The target is a flavin reductase family protein from the Terrabacteria group.

Target sequence: MEKRAIELNRLDLQPFSAFDPDGLLLVVGESVEKANVMTIGWGTFGIMWRKPVVMAMVRPTRYTWEFISEAADFTVNWLSSDKKDALQLCGTASGRDINKFAAAGLHPVQAGKVSSPILEESVLSLECRIIYKDLLRPEQFIDPLLELHYGQKDYHGLFYGEVVAATGTSAFLRKDEKDCTALHAD

Starting nanobody, numbered sequentially like the target: QVQLVESGGGLVQAGGSLRLSCAASGRISSRADFGWFRQAPGKEREFVAVVSWSSGITDYAHSVKGRFTISRDNAKNTVYLQMNSLKPEDTAVYYCAVVNRGYDDRGEIYWGQGTQVTVSS

The two are predicted to dock like this:
């Protein structure tokens, strides 16, 4: 699949199917050689502070916490549906124990605008500069069902990343209105 | 695929005790959390208690703290709710639930059928 730089105003994402059911890969590190990967199944993206933002959620008990809590940036990476084994491995194994890139057949490569690498195997990568972070506070839960996710009291850190670059296949391009004059509008 | 079977509900006098059991079948992740919830007629379902499958750390709704104890027995794949000093306002259908997930937080919530607890005044 050919990938190219995507202008952020042309980026076509599906917010309610991006993280679930398959998950996305969060990559954090100083370089290709000093990076960690994990699967994330929860997050959001949209406009905040007049910036395109991805909010990634990481529990303080994960190995990734040791990377992202002091990081300046991260990347978020989409894989194709035939790579579900890589997503499962990165979501169930700890980087403390194994090299997850090698074990999952993933090749980190230098990103264009951030120090955290992107993945060669990705169909879309977002390069995100961390601009705000917070901790999920249980006293703010209004829906009591949410407590079921936190039996270990390992409430997520929330990491807000400004998207500064996107690289992906044409599947993630919004169709230009002028390029679609021959197509049915309705 | 997780199935939950609840037992131990019934009718009890105010001030009495009951012990609910929730037997789980299927594969339980080490990162799973089990909870008890309840729903009284005409009210929203509310949180009662939660326990971590691996660590045994617990938390409770304010209304039951000090009276109810959640526990688990990993060997029997079972979670319990010991309910003491029962009050008429504890009358509800009690539901066992589990979030059976990996490190990526993806997972499904599975619910038991519920068991009726009725506390007479």
């Amino acid at each position: 699949m050919e990938k190219r730089a995507i202008e952020l105003n042309r980026l076509d994402l599906q917010p309610f199917s991006a993280f679930d059911p398959d998950g996305l890969l969060l990559v954090v590190g100083e370089s290709v050689e000093k990076a960690n990967v994990m699967t994330i199944g929860w997050g959001t993206f949209g406009i905040m502070w007049r910036k395109p933002v991805v909010m990634a959620m990481v529990r303080p008990t994960r190995y990734t916490w040791e990377f992202i809590s002091e990081a300046a940036d991260f990347t978020v990476n989409w894989l194709s549906s035939d790579k579900k084994d890589a997503l499962q491995l990165c979501g169930t194994a700890s980087g403390r124990d194994i090299n997850k890139f090698a074990a999952a057949g993933l090749h980190p490569v230098q990103a264009g605008k951030v120090s955290s690498p992107i993945l060669e195997e990705s169909v879309l990568s977002l390069e995100c500069r961390i601009i705000y972070k917070d901790l999920l506070r249980p006293e703010q839960f209004i829906d009591p069902l949410l407590e079921l996710h936190y039996g270990q009291k390992d409430y997520h850190g929330l990491f807000y990343g400004e998207v500064v670059a996107a690289t992906g296949t044409s599947a993630f391009l919004r169709k230009d209105e002028k390029d679609c004059t021959a197509l049915h509008a309705d | 695929q997780v199935q939950l079977v609840e037992s131990g509900g019934g009718l009890v006098q105010a001030g009495g005790s009951l012990r609910l059991s929730c037997a789980a079948s299927g594969r339980i992740s080490s990162r799973a959390d089990f909870g008890w919830f309840r729903q009284a007629p005409g009210k929203e379902r509310e949180f009662v208690a939660v326990v971590s499958w691996s660590s045994g750390i617990t938390d409770y709704a304010h209304s039951v703290k000090g009276r109810f104890t959640i526990s688990r027995d990993n060997a029997k794949n079972t979670v319990y709710l010991q309910m003491n000093s029962l009050k008429p306002e504890d009358t509800a259908v009690y539901y066992c639930a589990v979030v059976n997930r990996g490190y990526d937080d993806r997972g499904e919530i599975y619910w038991g059928q519920g068991t009726q607890v009725t506390v007479s005044s």

All structures and outcomes described here were predicted by computation, and none was measured.

The first mutant carried Arg106→Gly in CDR3, where the arginine had hydrogen-bonded to the target's backbone at Pro21 and Asp22. Predicted affinity was higher, making this the running best. The backbone of Gly106 bonded to target Arg59, and neighbouring contacts shifted, suggesting that the flexible glycine let the loop settle differently.

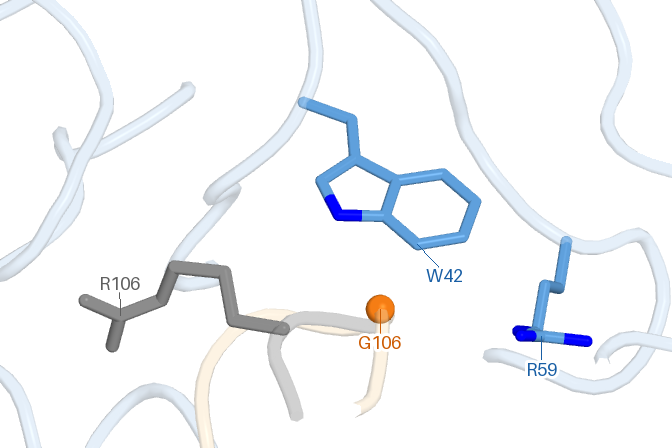
Arg106→Gly near target Trp42 and Arg59, with the old binder overlaid on the new pose (old side chain gray, new orange, target blue). Dashes in these pictures mark polar contacts in a single prediction; only those that persist from model to model count as bonds in the text.

Val99→Leu and Arg101→Ile came next, both in CDR3. The valine had rested against target Leu148 and His149, while the arginine lay against target Arg59 and formed a salt bridge with Asp154. The mutant underperformed the running best in silico. Leu99 kept the valine's partners and Ile101 had no stable contact, but neither mutation could be blamed individually.

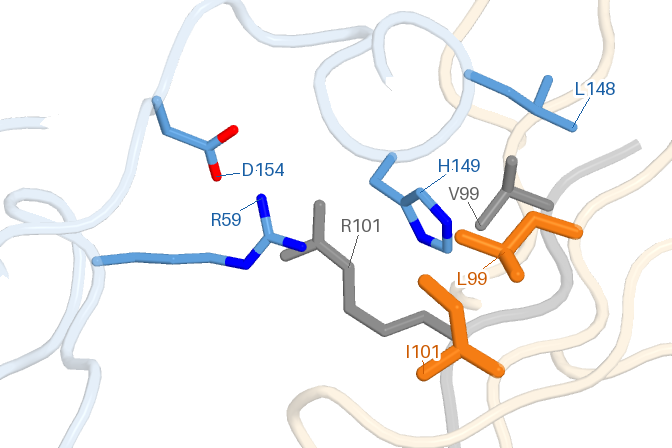
Val99→Leu and Arg101→Ile with target Arg59, Leu148, His149 and Asp154.

Arg101→Ser was paired with Gly106→Ala, altering both the salt-bridging arginine and the glycine bonded to target Arg59. Predicted affinity was far lower. No reliable binding mode emerged, so contacts offered no explanation.

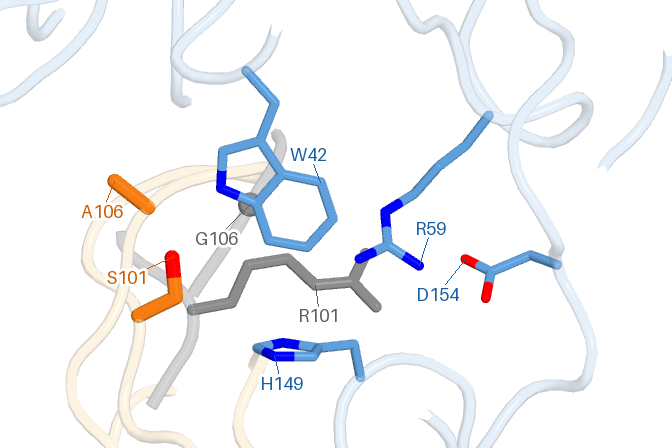
Arg101→Ser and Gly106→Ala with target Trp42, Arg59, His149 and Asp154.

Arg101→Gly was then combined with Tyr103→Gln in CDR3. The tyrosine had bonded to the backbone of target Asp22 and nestled against Thr39, Leu87, Gln88 and Gly91, among others. This mutant underperformed badly in silico and could not be placed with confidence. Losing the ring's broad contact surface may have contributed, as may loosening the loop.

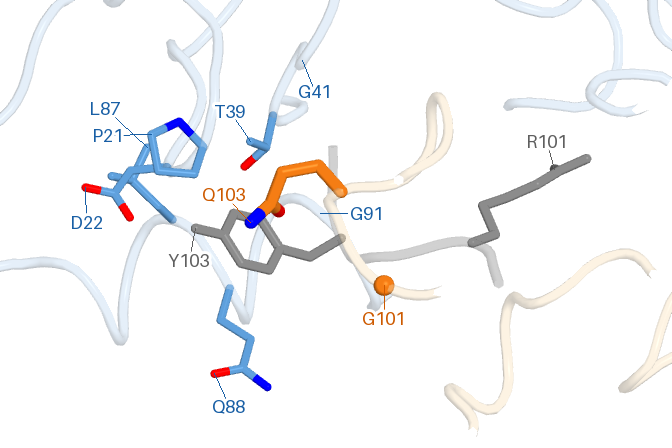
Arg101→Gly and Tyr103→Gln with target residues including Asp22, Thr39, Leu87 and Gln88.

Another mutant joined Asp33→Asn in CDR1 to Arg101→Ile. The aspartate had bonded to the backbone of target Gly151, and the arginine had contacted Arg59 and Asp154. The pair outperformed the running best in silico and was carried forward. Asn33 bonded to the backbone of target Leu148 and packed against Leu148 and Gly151, while Ile101 only grazed Arg59 and His149. A neutral amide can donate hydrogen bonds to backbone carbonyls, as aspartate normally cannot, which may have helped. Since Ile101 had also appeared in a losing pair, Asn33 was the likelier contributor, though it was not tested alone.

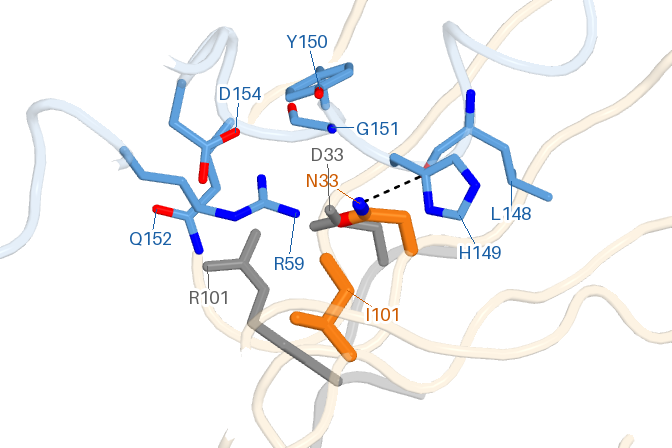
Asp33→Asn and Arg101→Ile with target residues including Arg59, Leu148, Gly151 and Asp154.

Ile109→His changed a CDR3 residue that had leaned on target Leu148. Predicted affinity was lower. The histidine lost that contact and merely brushed target Leu145 and His149, probably because a polar ring suited this greasy surface less well.

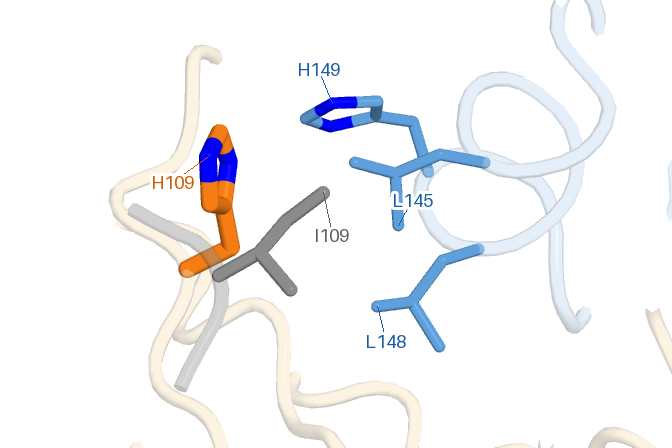
Ile109→His with target Leu145, Leu148 and His149.

Ser55→Gly in CDR2 accompanied Tyr103→Thr. The serine had only skimmed target Gln152, whereas the tyrosine had spanned Asp22, Thr39, Leu87, Gln88 and Gly91. In silico, the mutant underperformed. Gly55 made no lasting contact, and Thr103 touched target Gln88, Gly91 and Thr92 but no longer Asp22, Thr39 or Leu87. Its shorter reach was a plausible cause, although the mutations were not separated.

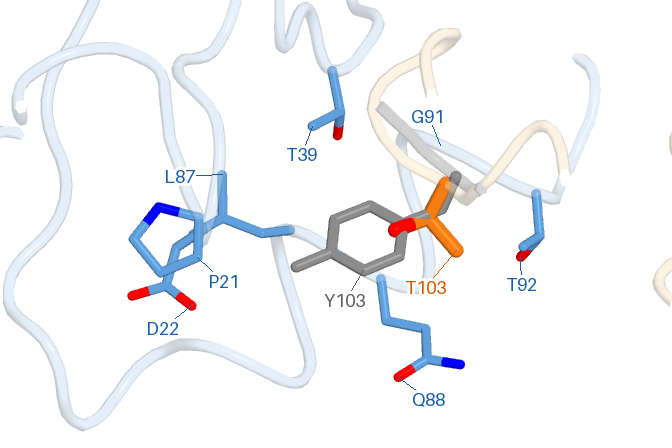
Tyr103→Thr with target residues including Asp22, Thr39, Leu87, Gln88 and Thr92.

Ala97→Phe and Asp105→Glu enlarged two CDR3 residues. The alanine had scarcely reached target Leu148, and the aspartate had formed salt bridges with target Arg59 and Arg62. The result was a much lower predicted affinity. Glu105 kept both bridges and Phe97 packed against Leu148, but the binder's Asn33, Phe47 and Val50 each lost a contact along target residues 147–151. The added bulk may have nudged the binder out of position.

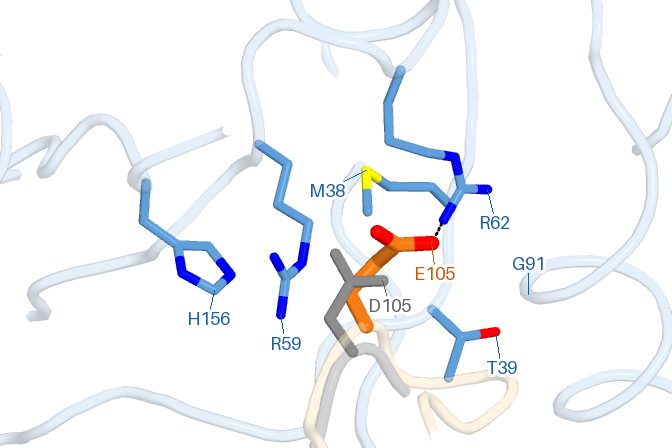
Asp105→Glu with target residues including Met38, Arg59, Arg62 and His156.

Gly107→Thr added a side chain in CDR3, where the glycine had lightly touched target Trp42 and His149. Predicted affinity was essentially unchanged, and the running best stayed. The threonine only brushed His149, suggesting a peripheral position with room to spare.

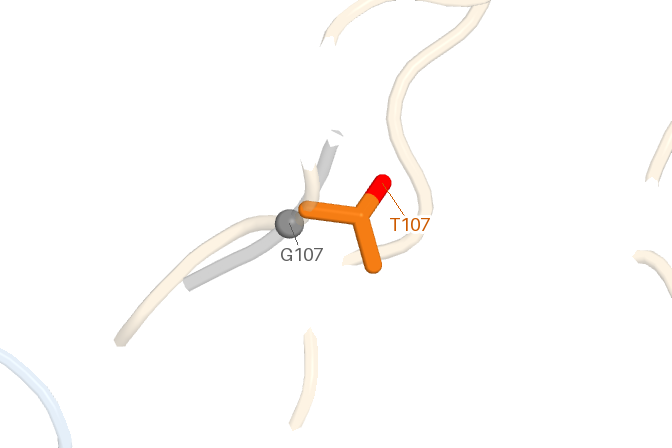
Gly107→Thr, with no target residue close enough to be drawn.

Val99→Asn was tested with Gly106→Arg. The valine had packed against target Leu148 and His149, and the glycine by now only grazed Trp42. The mutant performed about as well as the running best in silico and was not kept. Asn99 hydrogen-bonded to both of the valine's partners, and Arg106 regained its bonds to target Pro21 and Asp22. However, the binder's Tyr103 left Thr39, Leu87 and Gln88, so gains and losses may have cancelled.

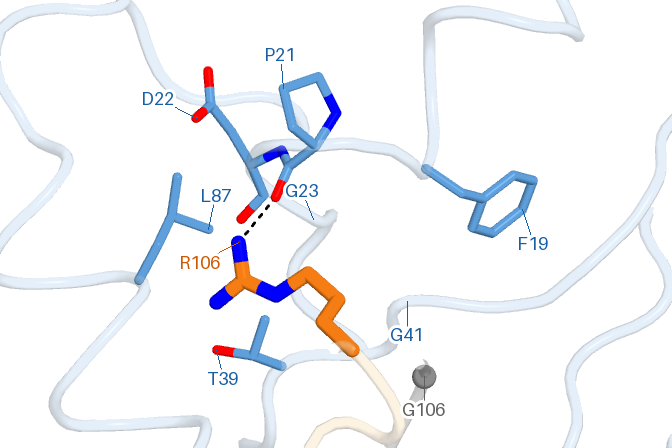
Gly106→Arg with target residues including Pro21, Asp22, Gly23 and Gly41.

Gly35→Phe in CDR1 came with Val50→Thr in CDR2. The glycine had made slight contact with target Leu148, and the valine had sat against Gly151. This combination had lower predicted affinity. Phe35 reached Leu148, but the binder's Asn33 lost its hold on that residue, and Thr50 had no consistent partner. The ring may have crowded out a useful interaction.

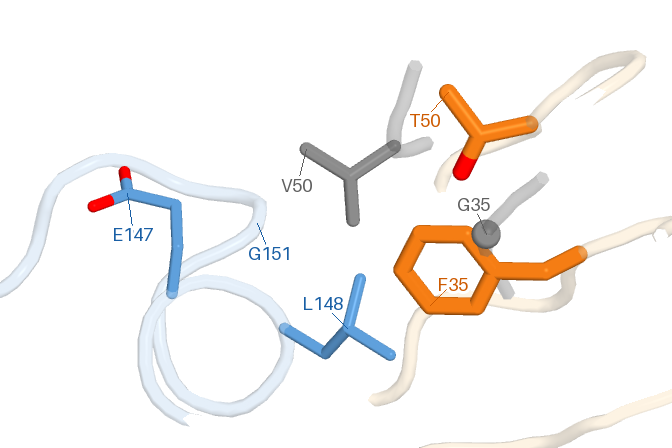
Gly35→Phe and Val50→Thr with target Glu147, Leu148 and Gly151.

Ser55→Thr and Val99→Leu each added one carbon, to a serine that skimmed target Gln152 and a valine that touched Leu148 and His149. The mutant outperformed the running best in silico and replaced it. Both residues kept their partners, while the binder's Val50 gained contact with Leu148, and its Asp105 gained target Trp42 but lost the salt bridge to Arg62. A snugger fit was possible, but the contacts did not clearly explain the gain. Leu99 had earlier belonged to a losing pair, so context may have mattered.

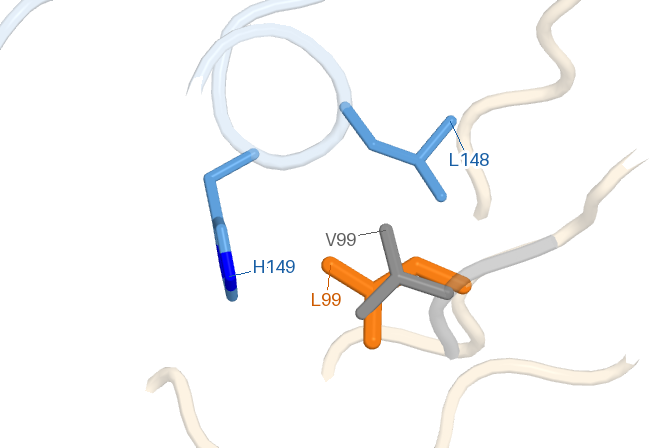
Val99→Leu with target Leu148 and His149.

Asn33→Val was combined with Ser52→Tyr in CDR2. The asparagine had bonded to the backbone of target Leu148 and His149, and the serine had lain against Gln152. Predicted affinity came out far lower, with no dependable model of the complex. Valine's side chain cannot make those bonds, and tyrosine may have been too large.

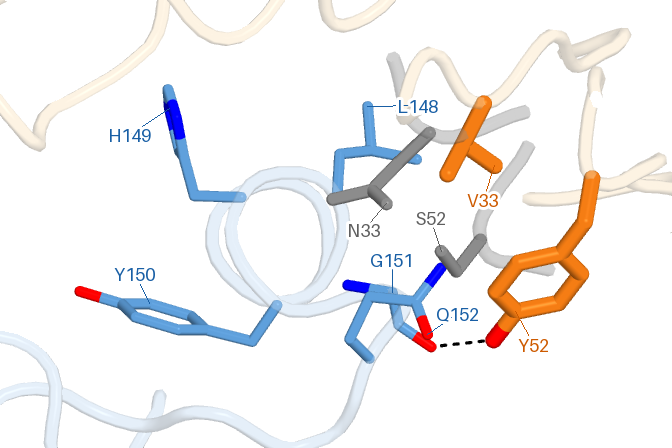
Asn33→Val and Ser52→Tyr with target Leu148, His149, Tyr150, Gly151 and Gln152.

Ser52→Leu changed only the serine beside target Gln152. It too underperformed severely in silico and yielded no trustworthy pose. Together with the tyrosine result, this suggested little room for a bulky side chain here.

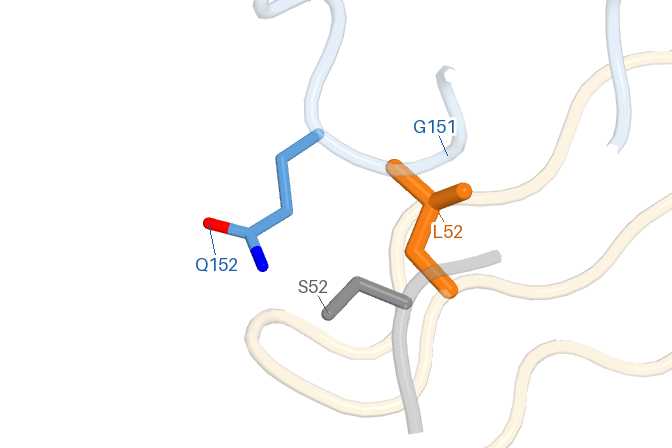
Ser52→Leu with target Gly151 and Gln152.

Tyr103→Phe and Asp105→Thr removed, respectively, a hydroxyl from the residue bonded to target Asp22 and the charge paired with target Arg59. The aspartate had also contacted Trp42 and His156. Predicted affinity was far lower. Phe103 shifted to target Arg62, Gly91 and Thr92, and Thr105 touched only Thr39. Although the binder's Asp104 took over the bridge to Arg59, this apparently could not replace the lost polar anchors.

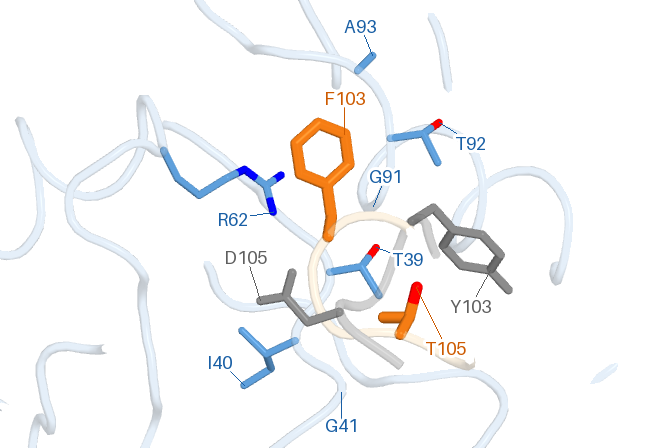
Tyr103→Phe and Asp105→Thr near target Thr39, Arg62, Gly91 and Thr92, with the old binder overlaid on the new pose.

The best design overall carried Asp33→Asn, Ser55→Thr, Val99→Leu, Arg101→Ile and Arg106→Gly. Its predicted affinity was far higher than that of the starting nanobody, and its interface was modelled with confidence.

Final sequence: QVQLVESGGGLVQAGGSLRLSCAASGRISSRANFGWFRQAPGKEREFVAVVSWSTGITDYAHSVKGRFTISRDNAKNTVYLQMNSLKPEDTAVYYCAVLNIGYDDGGEIYWGQGTQVTVSS

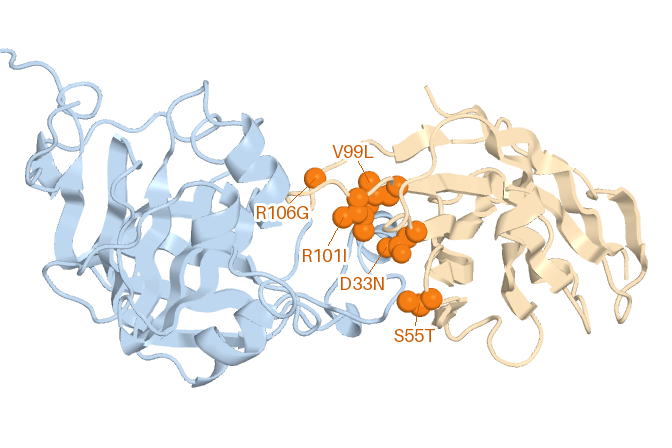
The final complex, with the target pale blue, the binder pale orange and the side chains that differ from the start as orange spheres.

The predictions favored a binder that covered the target's helical patch at Pro144, Leu145 and Leu148 with hydrophobic side chains, here Phe37, Phe47, Val50, Leu99, Ile109 and Trp111. Alongside these, they favored a neutral hydrogen-bond donor at binder position 33 for the backbone of target Leu148 and His149, and a small residue at 52 beside Gln152. In CDR3, the preferred arrangement had Tyr103 reaching target Asp22 across Thr39, Leu87 and Gln88, Asp104 bonding backbone to backbone with Gly41, and a short acidic Asp105 meeting Arg59 and His156.

The clearest things to avoid were bulk at binder position 52 and histidine at 109. On the weaker evidence of paired mutations, the predictions also disfavored replacing Tyr103 or Asp105, or putting large rings at 35 or 97, even when those rings added contact with the target.